Researcher: The target is an Ig-like domain-containing protein from Nonomuraea.

Target sequence: MKSMRAALVVGAMGAVAMMGAPASASVTAFASASTPAASVTTSAAEALVATCSKGSYRLKVIVTYINTTFGHRFSRVHWTASGGPTTVKVSLVQDRGGLPDAEFLATVITGNSGSRAISATRPMAHRVFVKLAGRNGVTSCVGQSGVV

Starting nanobody, numbered sequentially: QVQLVESGGGLVQAGGSLRLSCAASGRTFSTYTYGWFRQAQGKEREFVATINRGSRRTYYTNSVKGRFTISRDDATNTVYLQMNSLKPEDTAIYYCAAIRYNVAHIGNWEEAMDYWGQGTQVTVSS

The two are predicted to dock like this:
């Protein structure tokens, strides 16, 4: 009658942690046309969503990923904003419990909407979230996603 | 885009059951994650439950786990909230909402949603 098991529990495979590609975060992940990712902007299976607002300034950032045996593979940033032209720093961050957070990818986006390819893979055991810091010349807001 | 219309609200005695429906317009029903939210008078709107697209993974706020069940029927473009063992504290306006991505548990479900219904009143008398 009442099912408490709404989600499949996938057996935990201790994924071999792939060394994150370069630790440098400021290299903008480019939207390479090398992968025919048909309609990837709206078809990704999983997402981290971060929002912030201040007055009429509204900002929403969606970072898409898939789960693999080697970890979370992040592939694209989507954004929308209203209330003026915007510049946003989007950071992918490891929450290390009692240790300082570790940013492992950052990209800066501009404009009121768009999509950008990124590339990062993190072990399933890493707690990962998205931070955003947006501004439109006169105001700013910050936000973060939940943790996966 | 999707338009959402809730129904099935009403007055029910404590301990009773009620099923809410959310009719979603458009042939893109299957591409959305849906959620139920509620707002009691004088309080902020709060997350109740979500059901992801495809995988149909569900998430619930703690106060409703074991009592409420979210489901979706992609053939009829309808989302349901089955509410059992209702308590007076479940009295609220219930809203259906949607976003076009599967989403892990997040800290602010309300700000993440793109589309909202108009709400349906549920009143649980003691």
């Amino acid at each position: 009658m009442k099912s408490m098991r709404a989600a499949l529990v996938v057996g935990a495979m201790g994924a071999v942690a792939m060394m994150g590609a370069p630790a440098s975060a400021s290299v903008t992940a480019f939207a390479s046309a090398s992968t025919p990712a048909a309609s990837v902007t709206t078809s990704a299976a999983e997402a981290l969503v971060a929002t912030c607002s201040k007055g009429s300034y509204r900002l929403k950032v969606i970072v898409t990923y898939i789960n693999t045996t080697f970890g979370h593979r992040f592939s694209r940033v989507h954004w929308t904003a209203s209330g003026g032209p915007t510049t946003v720093k989007v950071s992918l961050v490891q929450d290390r419990g009692g240790l300082p957070d570790a940013e492992f990818l950052a990209t800066v986006i501009t404009g009121n909407s768009g999509s950008r390819a990124i590339s990062a893979t993190r072990p399933m055991a890493h707690r990962v979230f998205v931070k955003l810091a947006g501004r439109n010349g006169v105001t700013s807001c910050v936000g973060q996603s939940g943790v996966v | 885009q999707v338009q959402l219309v809730e129904s099935g609200g009403g007055l029910v005695q404590a301990g009773g059951s009620l099923r809410l429906s959310c009719a979603a317009s458009g042939r893109t029903f299957s591409t959305y994650t849906y959620g139920w939210f509620r707002q009691a008078q004088g309080k902020e709107r709060e997350f109740v439950a979500t059901i992801n697209r495809g995988s149909r993974r569900t998430y619930y706020t703690n106060s409703v786990k074991g009592r409420f069940t979210i489901s979706r029927d992609d053939a009829t473009n309808t989302v349901y909230l089955q509410m059992n063992s209702l308590k007076p504290e479940d009295t609220a306006i219930y809203y259906c909402a949607a976003i076009r991505y599967n989403v892990a548990h997040i800290g602010n479900w309300e700000e993440a949603m793109d589309y909202w219904g108009q709400g349906t009143q549920v009143t649980v008398s003691s």

Modeller: All structures and outcomes here are computed predictions, with no measured affinity behind them.

Researcher: What happens with Tyr101Thr, Ile106Gln and Met113Asp, in the binder's CDR3 loop?

Modeller: The starting design has no reliable pose, so these residues have no known partners. The variant ranks lower and is dropped. It also fails to settle on the target, leaving no contacts to explain the result.

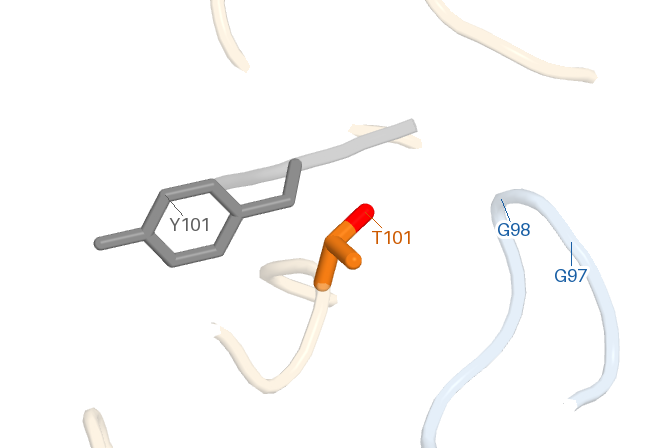
Tyr101Thr near target Gly97 and Gly98, with the old binder laid onto the new pose; old side chains are gray, new ones orange and target residues blue. The close-ups each come from a single predicted structure, whose polar contacts are dashed; only those that persist from model to model count as bonds in the text.

Researcher: And Tyr101Thr paired with Ala104Pro?

Modeller: Neither original residue has a defined contact. The predicted effect is negative, so the start remains the running best. The pose is still uncertain. Both variants so far remove the aromatic ring at 101, but neither isolates that change.

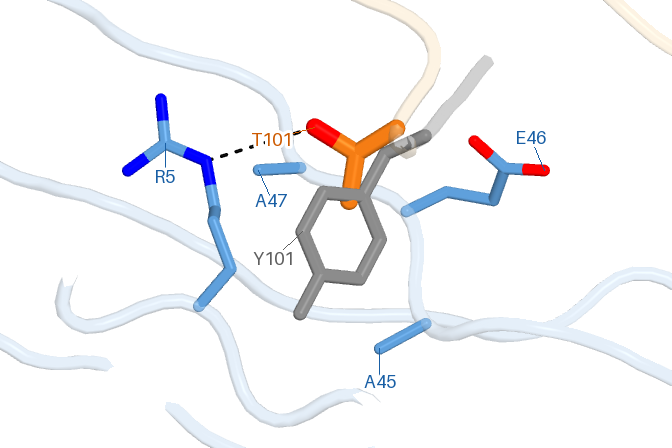
Tyr101Thr near target Arg5, Ala45, Glu46 and Ala47, with the old binder laid onto the new pose.

Researcher: What about Val103Met, Ala104Gln and His105Ser?

Modeller: These CDR3 neighbours likewise have no established partners. Changing them is predicted to impair binding, and the set is discarded. No dependable pose emerges to show why.

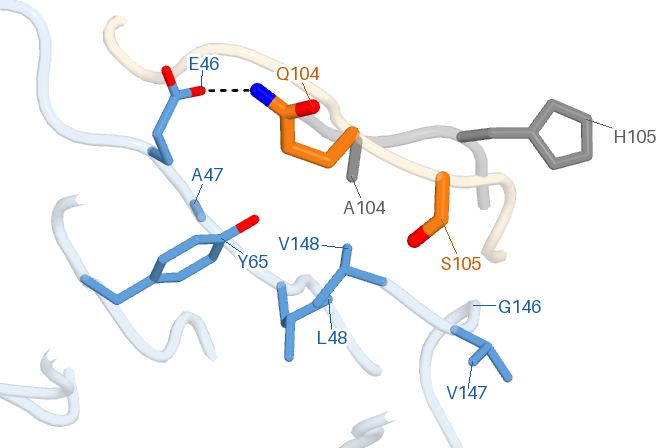
Ala104Gln and His105Ser with target Glu46 to Leu48, Tyr65 and Gly146 to Val148.

Researcher: Further along CDR3, how do Ile106Thr, Ala112Pro and Asp114Ser fare?

Modeller: The old side chains cannot be placed against the target. Together the substitutions are predicted to be deleterious and are not kept. Proline restricts the backbone and serine removes a charge, but with the pose unresolved, the cause is unknown.

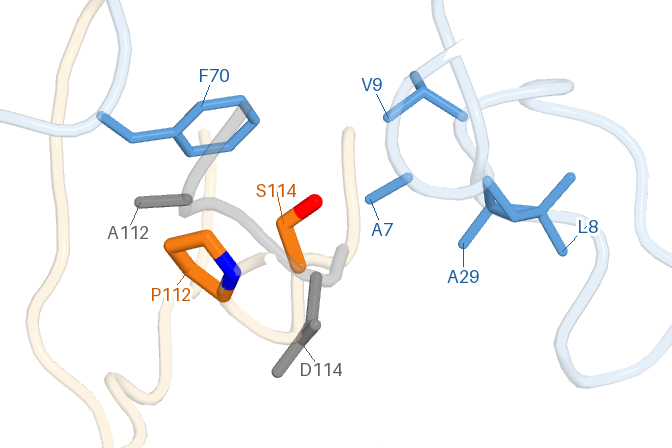
Ala112Pro and Asp114Ser near target Ala7 to Val9, Ala29 and Phe70, with the old binder laid onto the new pose.

Researcher: Suppose two CDR3 acids become amides, through Glu111Asn and Asp114Asn.

Modeller: Neither acid has an assignable partner. This pair ranks lower than the start, which stays. The lost negative charge might matter, though there is no trustworthy complex in which to check.

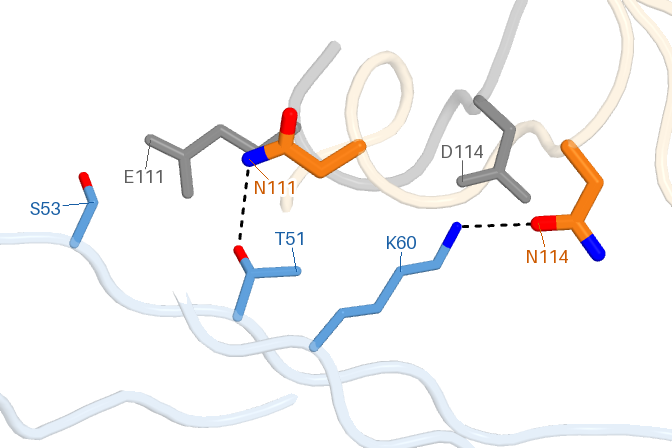
Glu111Asn and Asp114Asn with target Thr51, Ser53 and Lys60.

Researcher: What does Gly107Arg do by itself?

Modeller: Gly107, in CDR3, has no side chain and no defined contact. The substitution is predicted to improve binding and gives a new running best. A credible pose now appears, with Arg107 lying against target Gln144 and Ser145 and hydrogen bonding to the Ser145 backbone. Arginine's reach and hydrogen-bond donors probably help anchor the loop near the target's C-terminus.

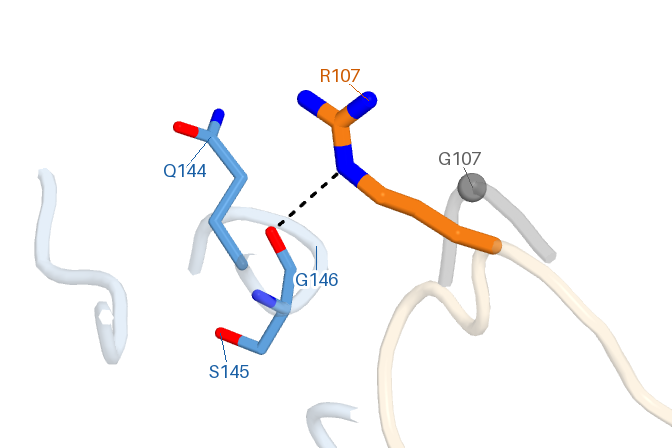
Gly107Arg with target Gln144, Ser145 and Gly146.

Researcher: On that design, what comes of Ile99Leu, Ile106Thr and Glu110Gly?

Modeller: All are in CDR3. Ile99 grazes target Lys60 and Ile62, Ile106 rests on target Val49, and Glu110 has no lasting contact. The predicted effect is strongly positive, and all three are carried forward.

Thr106 hydrogen bonds to the backbone of target Val49, Leu99 brushes Val49, Lys60 and Ile62, and Gly110 stays unengaged. Binder Glu111 gains a hydrogen bond to target Ser53, while binder His105 loses its packing against target Val147. Threonine keeps a branched shape and adds a hydroxyl, which plausibly suits an exposed strand backbone. It cannot take sole credit, though, and it also appeared in an earlier losing combination.

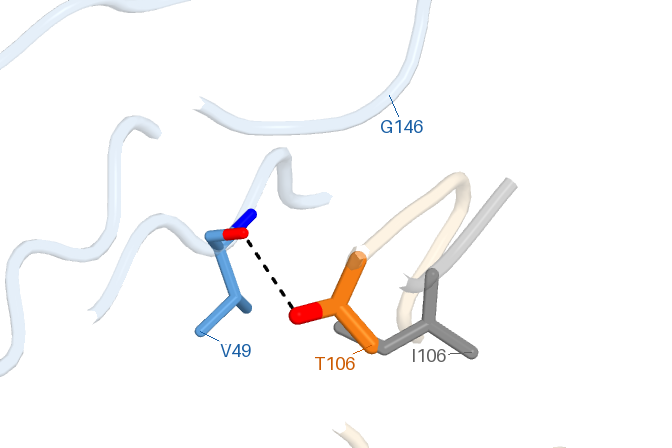
Ile106Thr with target Val49 and Gly146.

Researcher: How about Thr31Arg in CDR1, Arg53Ser in CDR2 and Asn102Phe in CDR3?

Modeller: Thr31 makes no persistent contact, and binder Arg53 only skims target Ala44 and Ala45. Asn102 hydrogen bonds to target Glu46 and pairs backbone to backbone with Ala47. The combination ranks higher and becomes the running best.

Phe102 packs against target Ala44, while binder Arg31 and Ser53 hold no steady contact. The pose shifts: binder Val103 trades target Val49 for Glu46 and a backbone bond with Ala47, and binder His105 meets target Leu48. The gain may come from this reseating of the loop as much as from the new ring.

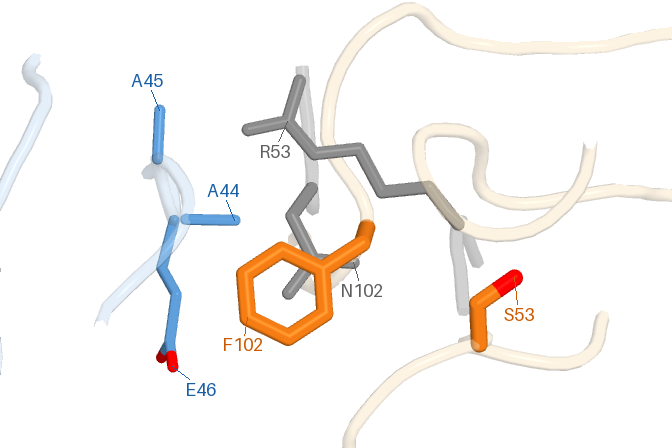
Asn102Phe and Arg53Ser with target Ala44, Ala45 and Glu46.

Researcher: What is predicted for His105Arg with Tyr115Leu?

Modeller: In CDR3, Tyr115 has no regular partner, but His105 has many. It forms backbone bonds with target Ala47, Val49 and Gly146, packs against Leu48, Tyr65 and Gly146 to Val148, and hydrogen bonds to Tyr65 and the Val147 backbone. The pair is predicted to be beneficial, and both are kept.

Arg105 retains the packing on Leu48 and Gly146 to Val148 and the bonds to Val49 and Val147, but gives up the rest. Leu115 stays out of contact. Arginine's long stem may suit this nonpolar patch, yet the contacts alone do not explain the gain.

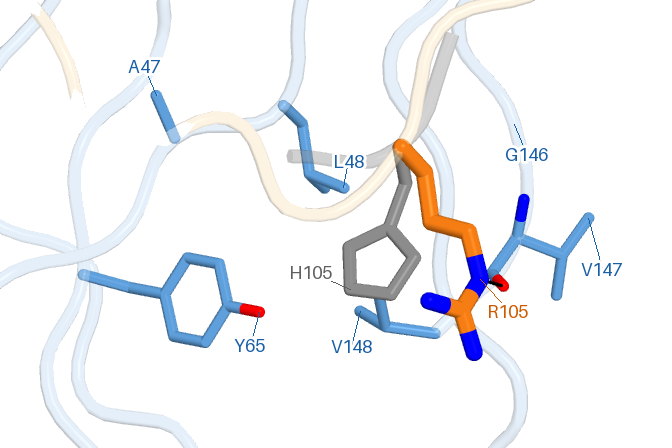
His105Arg with target Ala47, Leu48, Tyr65 and Gly146 to Val148.

Researcher: What if Phe102Ala and Glu111Asp shorten two side chains?

Modeller: Phe102 sits on target Ala44 and has a backbone bond with Ala47. Glu111 leans on target Thr51 and hydrogen bonds to it and Ser53. The change is predicted to be neutral, so the running best stands. Ala102 loses steady contact, and Asp111 keeps only the Thr51 packing. This suggests that the ring and those hydrogen bonds are dispensable, unless the two substitutions offset each other.

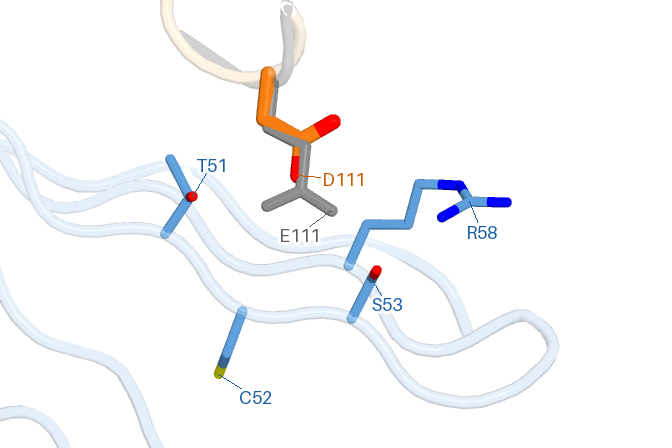
Glu111Asp with target Thr51, Cys52, Ser53 and Arg58.

Researcher: Where does a round of Leu99Phe, Ala104Asp and Arg107Lys lead?

Modeller: Leu99 contacts target Ile62. Ala104 nestles against target Glu46 and Tyr65, its backbone bonded to Ala47, and Arg107 holds Gln144 and Ser145. The variant ranks far lower and is rejected. It has no reliable pose. Aspartate beside target Glu46 could be repelled, phenylalanine could crowd Ile62, and lysine offers fewer donors than arginine, but these possibilities cannot be separated.

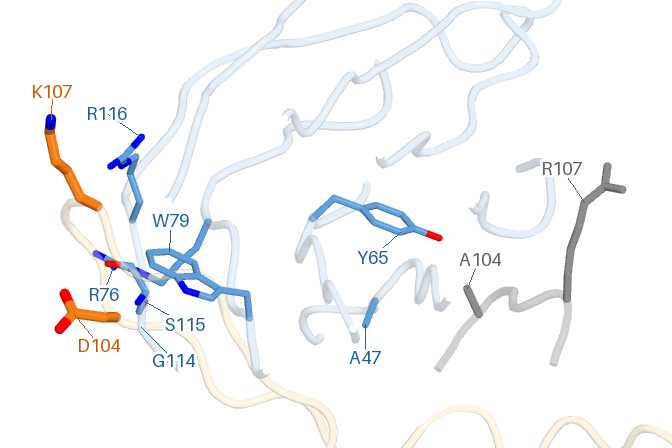
Arg107Lys and Ala104Asp with target residues including Ala47, Tyr65 and Arg76, with the variant laid onto the earlier design's pose.

Researcher: And Phe102Lys, Arg105Pro and Ala112Leu?

Modeller: Phe102 touches target Ala44 and Ala47, and Arg105 spans Leu48, Val49 and the C-terminal residues. Ala112 packs against target Val49, with its backbone hydrogen bonded to Lys60. The set is predicted to impair binding severely and is left behind. The pose is no longer defined. Proline lacks a backbone NH and could disrupt pairing with Val49, while leucine may be too large at 112.

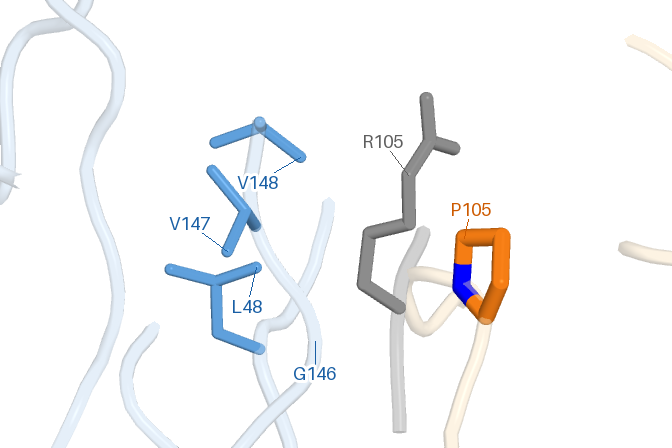
Arg105Pro with target Leu48 and Gly146 to Val148, with the variant laid onto the earlier design's pose.

Researcher: What follows from Ala104Ser and Glu111Val?

Modeller: Ala104 lies against target Glu46, Ala47 and Tyr65, and Glu111 engages Thr51 and Ser53. The predicted effect is strongly negative, so neither is adopted. No convincing pose remains. A hydroxyl may fit poorly in alanine's place, or valine may fail to replace an acid on that polar patch.

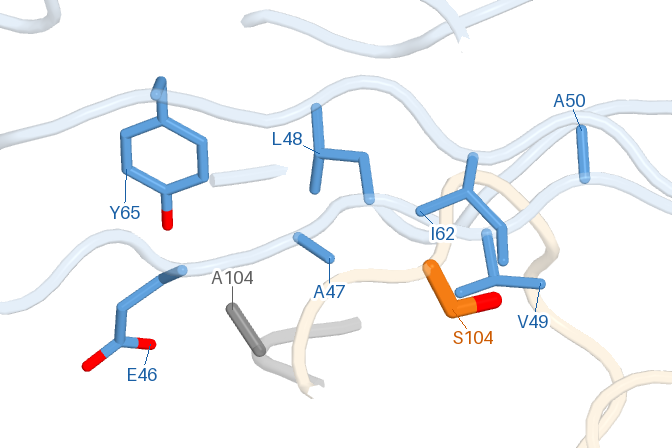
Ala104Ser with target Glu46 to Ala50, Ile62 and Tyr65, with the variant laid onto the earlier design's pose.

Researcher: How do Leu99Met, Tyr101Glu and Phe102Tyr compare?

Modeller: Leu99 meets target Ile62, and Phe102 meets Ala44 and Ala47. Tyr101 covers target Ala47, Ile62, Thr64 and His78, and hydrogen bonds to His78. This variant ranks much lower, and the running best is unchanged. Its placement becomes uncertain. Swapping a broad ring for a charge on a partly nonpolar surface is the likeliest cause, although the other substitutions may contribute.

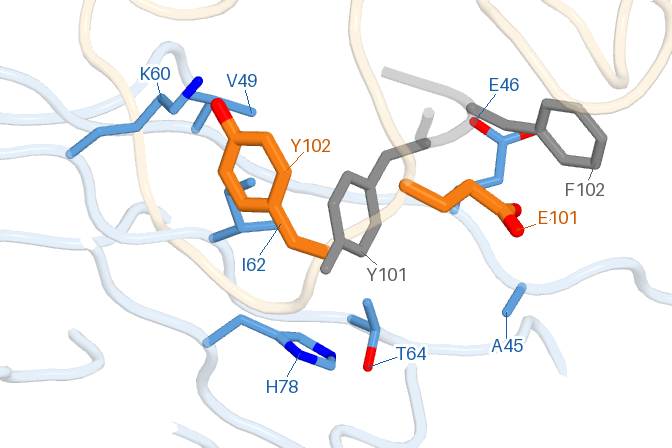
Phe102Tyr and Tyr101Glu with target residues including Glu46, Ile62, Thr64 and His78, with the variant laid onto the earlier design's pose.

Researcher: Over in CDR2, what about Asn52Leu alone?

Modeller: Asn52 makes only glancing contact with target Glu46. The substitution is predicted to be highly deleterious and is not retained. Leu52 has no stable target contact. So small a loss hardly explains the drop; asparagine may instead support the binder's own loop structure.

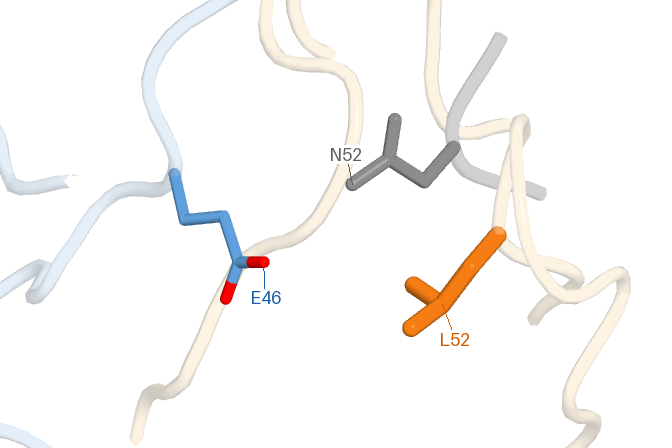
Asn52Leu with target Glu46.

Researcher: And Glu111Asn by itself?

Modeller: Glu111 packs against target Thr51 and hydrogen bonds to Thr51 and Ser53. The variant ranks lower, so glutamate stays. Asn111 preserves the packing without the hydrogen bonds. Aspartate lost those bonds too, with no net cost alongside Phe102Ala, so negative charge may be what matters here.

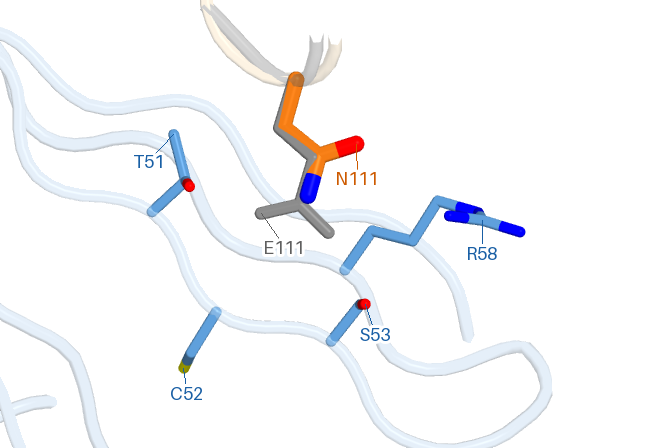
Glu111Asn with target Thr51, Cys52, Ser53 and Arg58.

Researcher: Which design is best overall?

Modeller: The one from the ninth round, which ranks far higher than the start and has a confidently predicted interface. It carries Thr31Arg, Arg53Ser, Ile99Leu, Asn102Phe, His105Arg, Ile106Thr, Gly107Arg, Glu110Gly and Tyr115Leu.

Its sequence: QVQLVESGGGLVQAGGSLRLSCAASGRTFSRYTYGWFRQAQGKEREFVATINSGSRRTYYTNSVKGRFTISRDDATNTVYLQMNSLKPEDTAIYYCAALRYFVARTRNWGEAMDLWGQGTQVTVSS

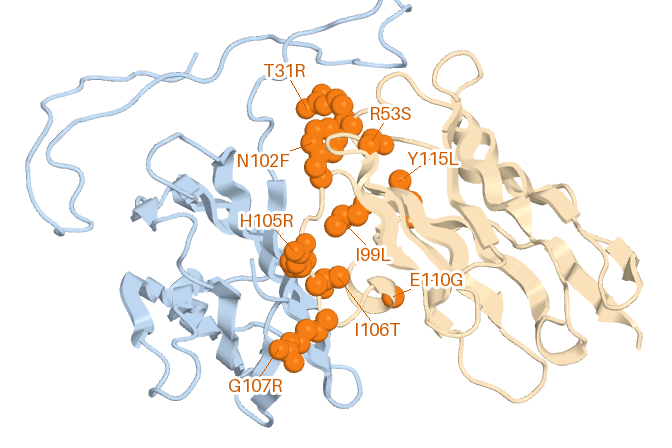
The whole final complex, with the target pale blue, the binder pale orange and side chains that differ from the start as orange spheres.

Researcher: So what does this target want from a binder?

Modeller: The predictions favor a CDR3 that runs along the target's Glu46 to Val49 strand, pairing with its backbone through binder positions 102, 104 and 105. Around that, they favor tyrosine at 101 for the Ile62, Thr64 and His78 surface, small alanines at 104 and 112, and aliphatic residues at 99 and 103 against Ile62 and Val49. Threonine at 106 bonds to the Val49 backbone, and arginines at 105 and 107 hold the C-terminal stretch, with Arg107 the only gain shown in isolation. An acid suits 111, by Thr51, and Asp114 forms a salt bridge with target Lys60. The ring at 102 looks optional.

The predictions argue most directly against leucine at 52 and asparagine at 111. Proline in the pairing segment, larger or polar residues at 104, bulk at 112 and loss of the ring at 101 also look best avoided, though that evidence comes only from combined substitutions.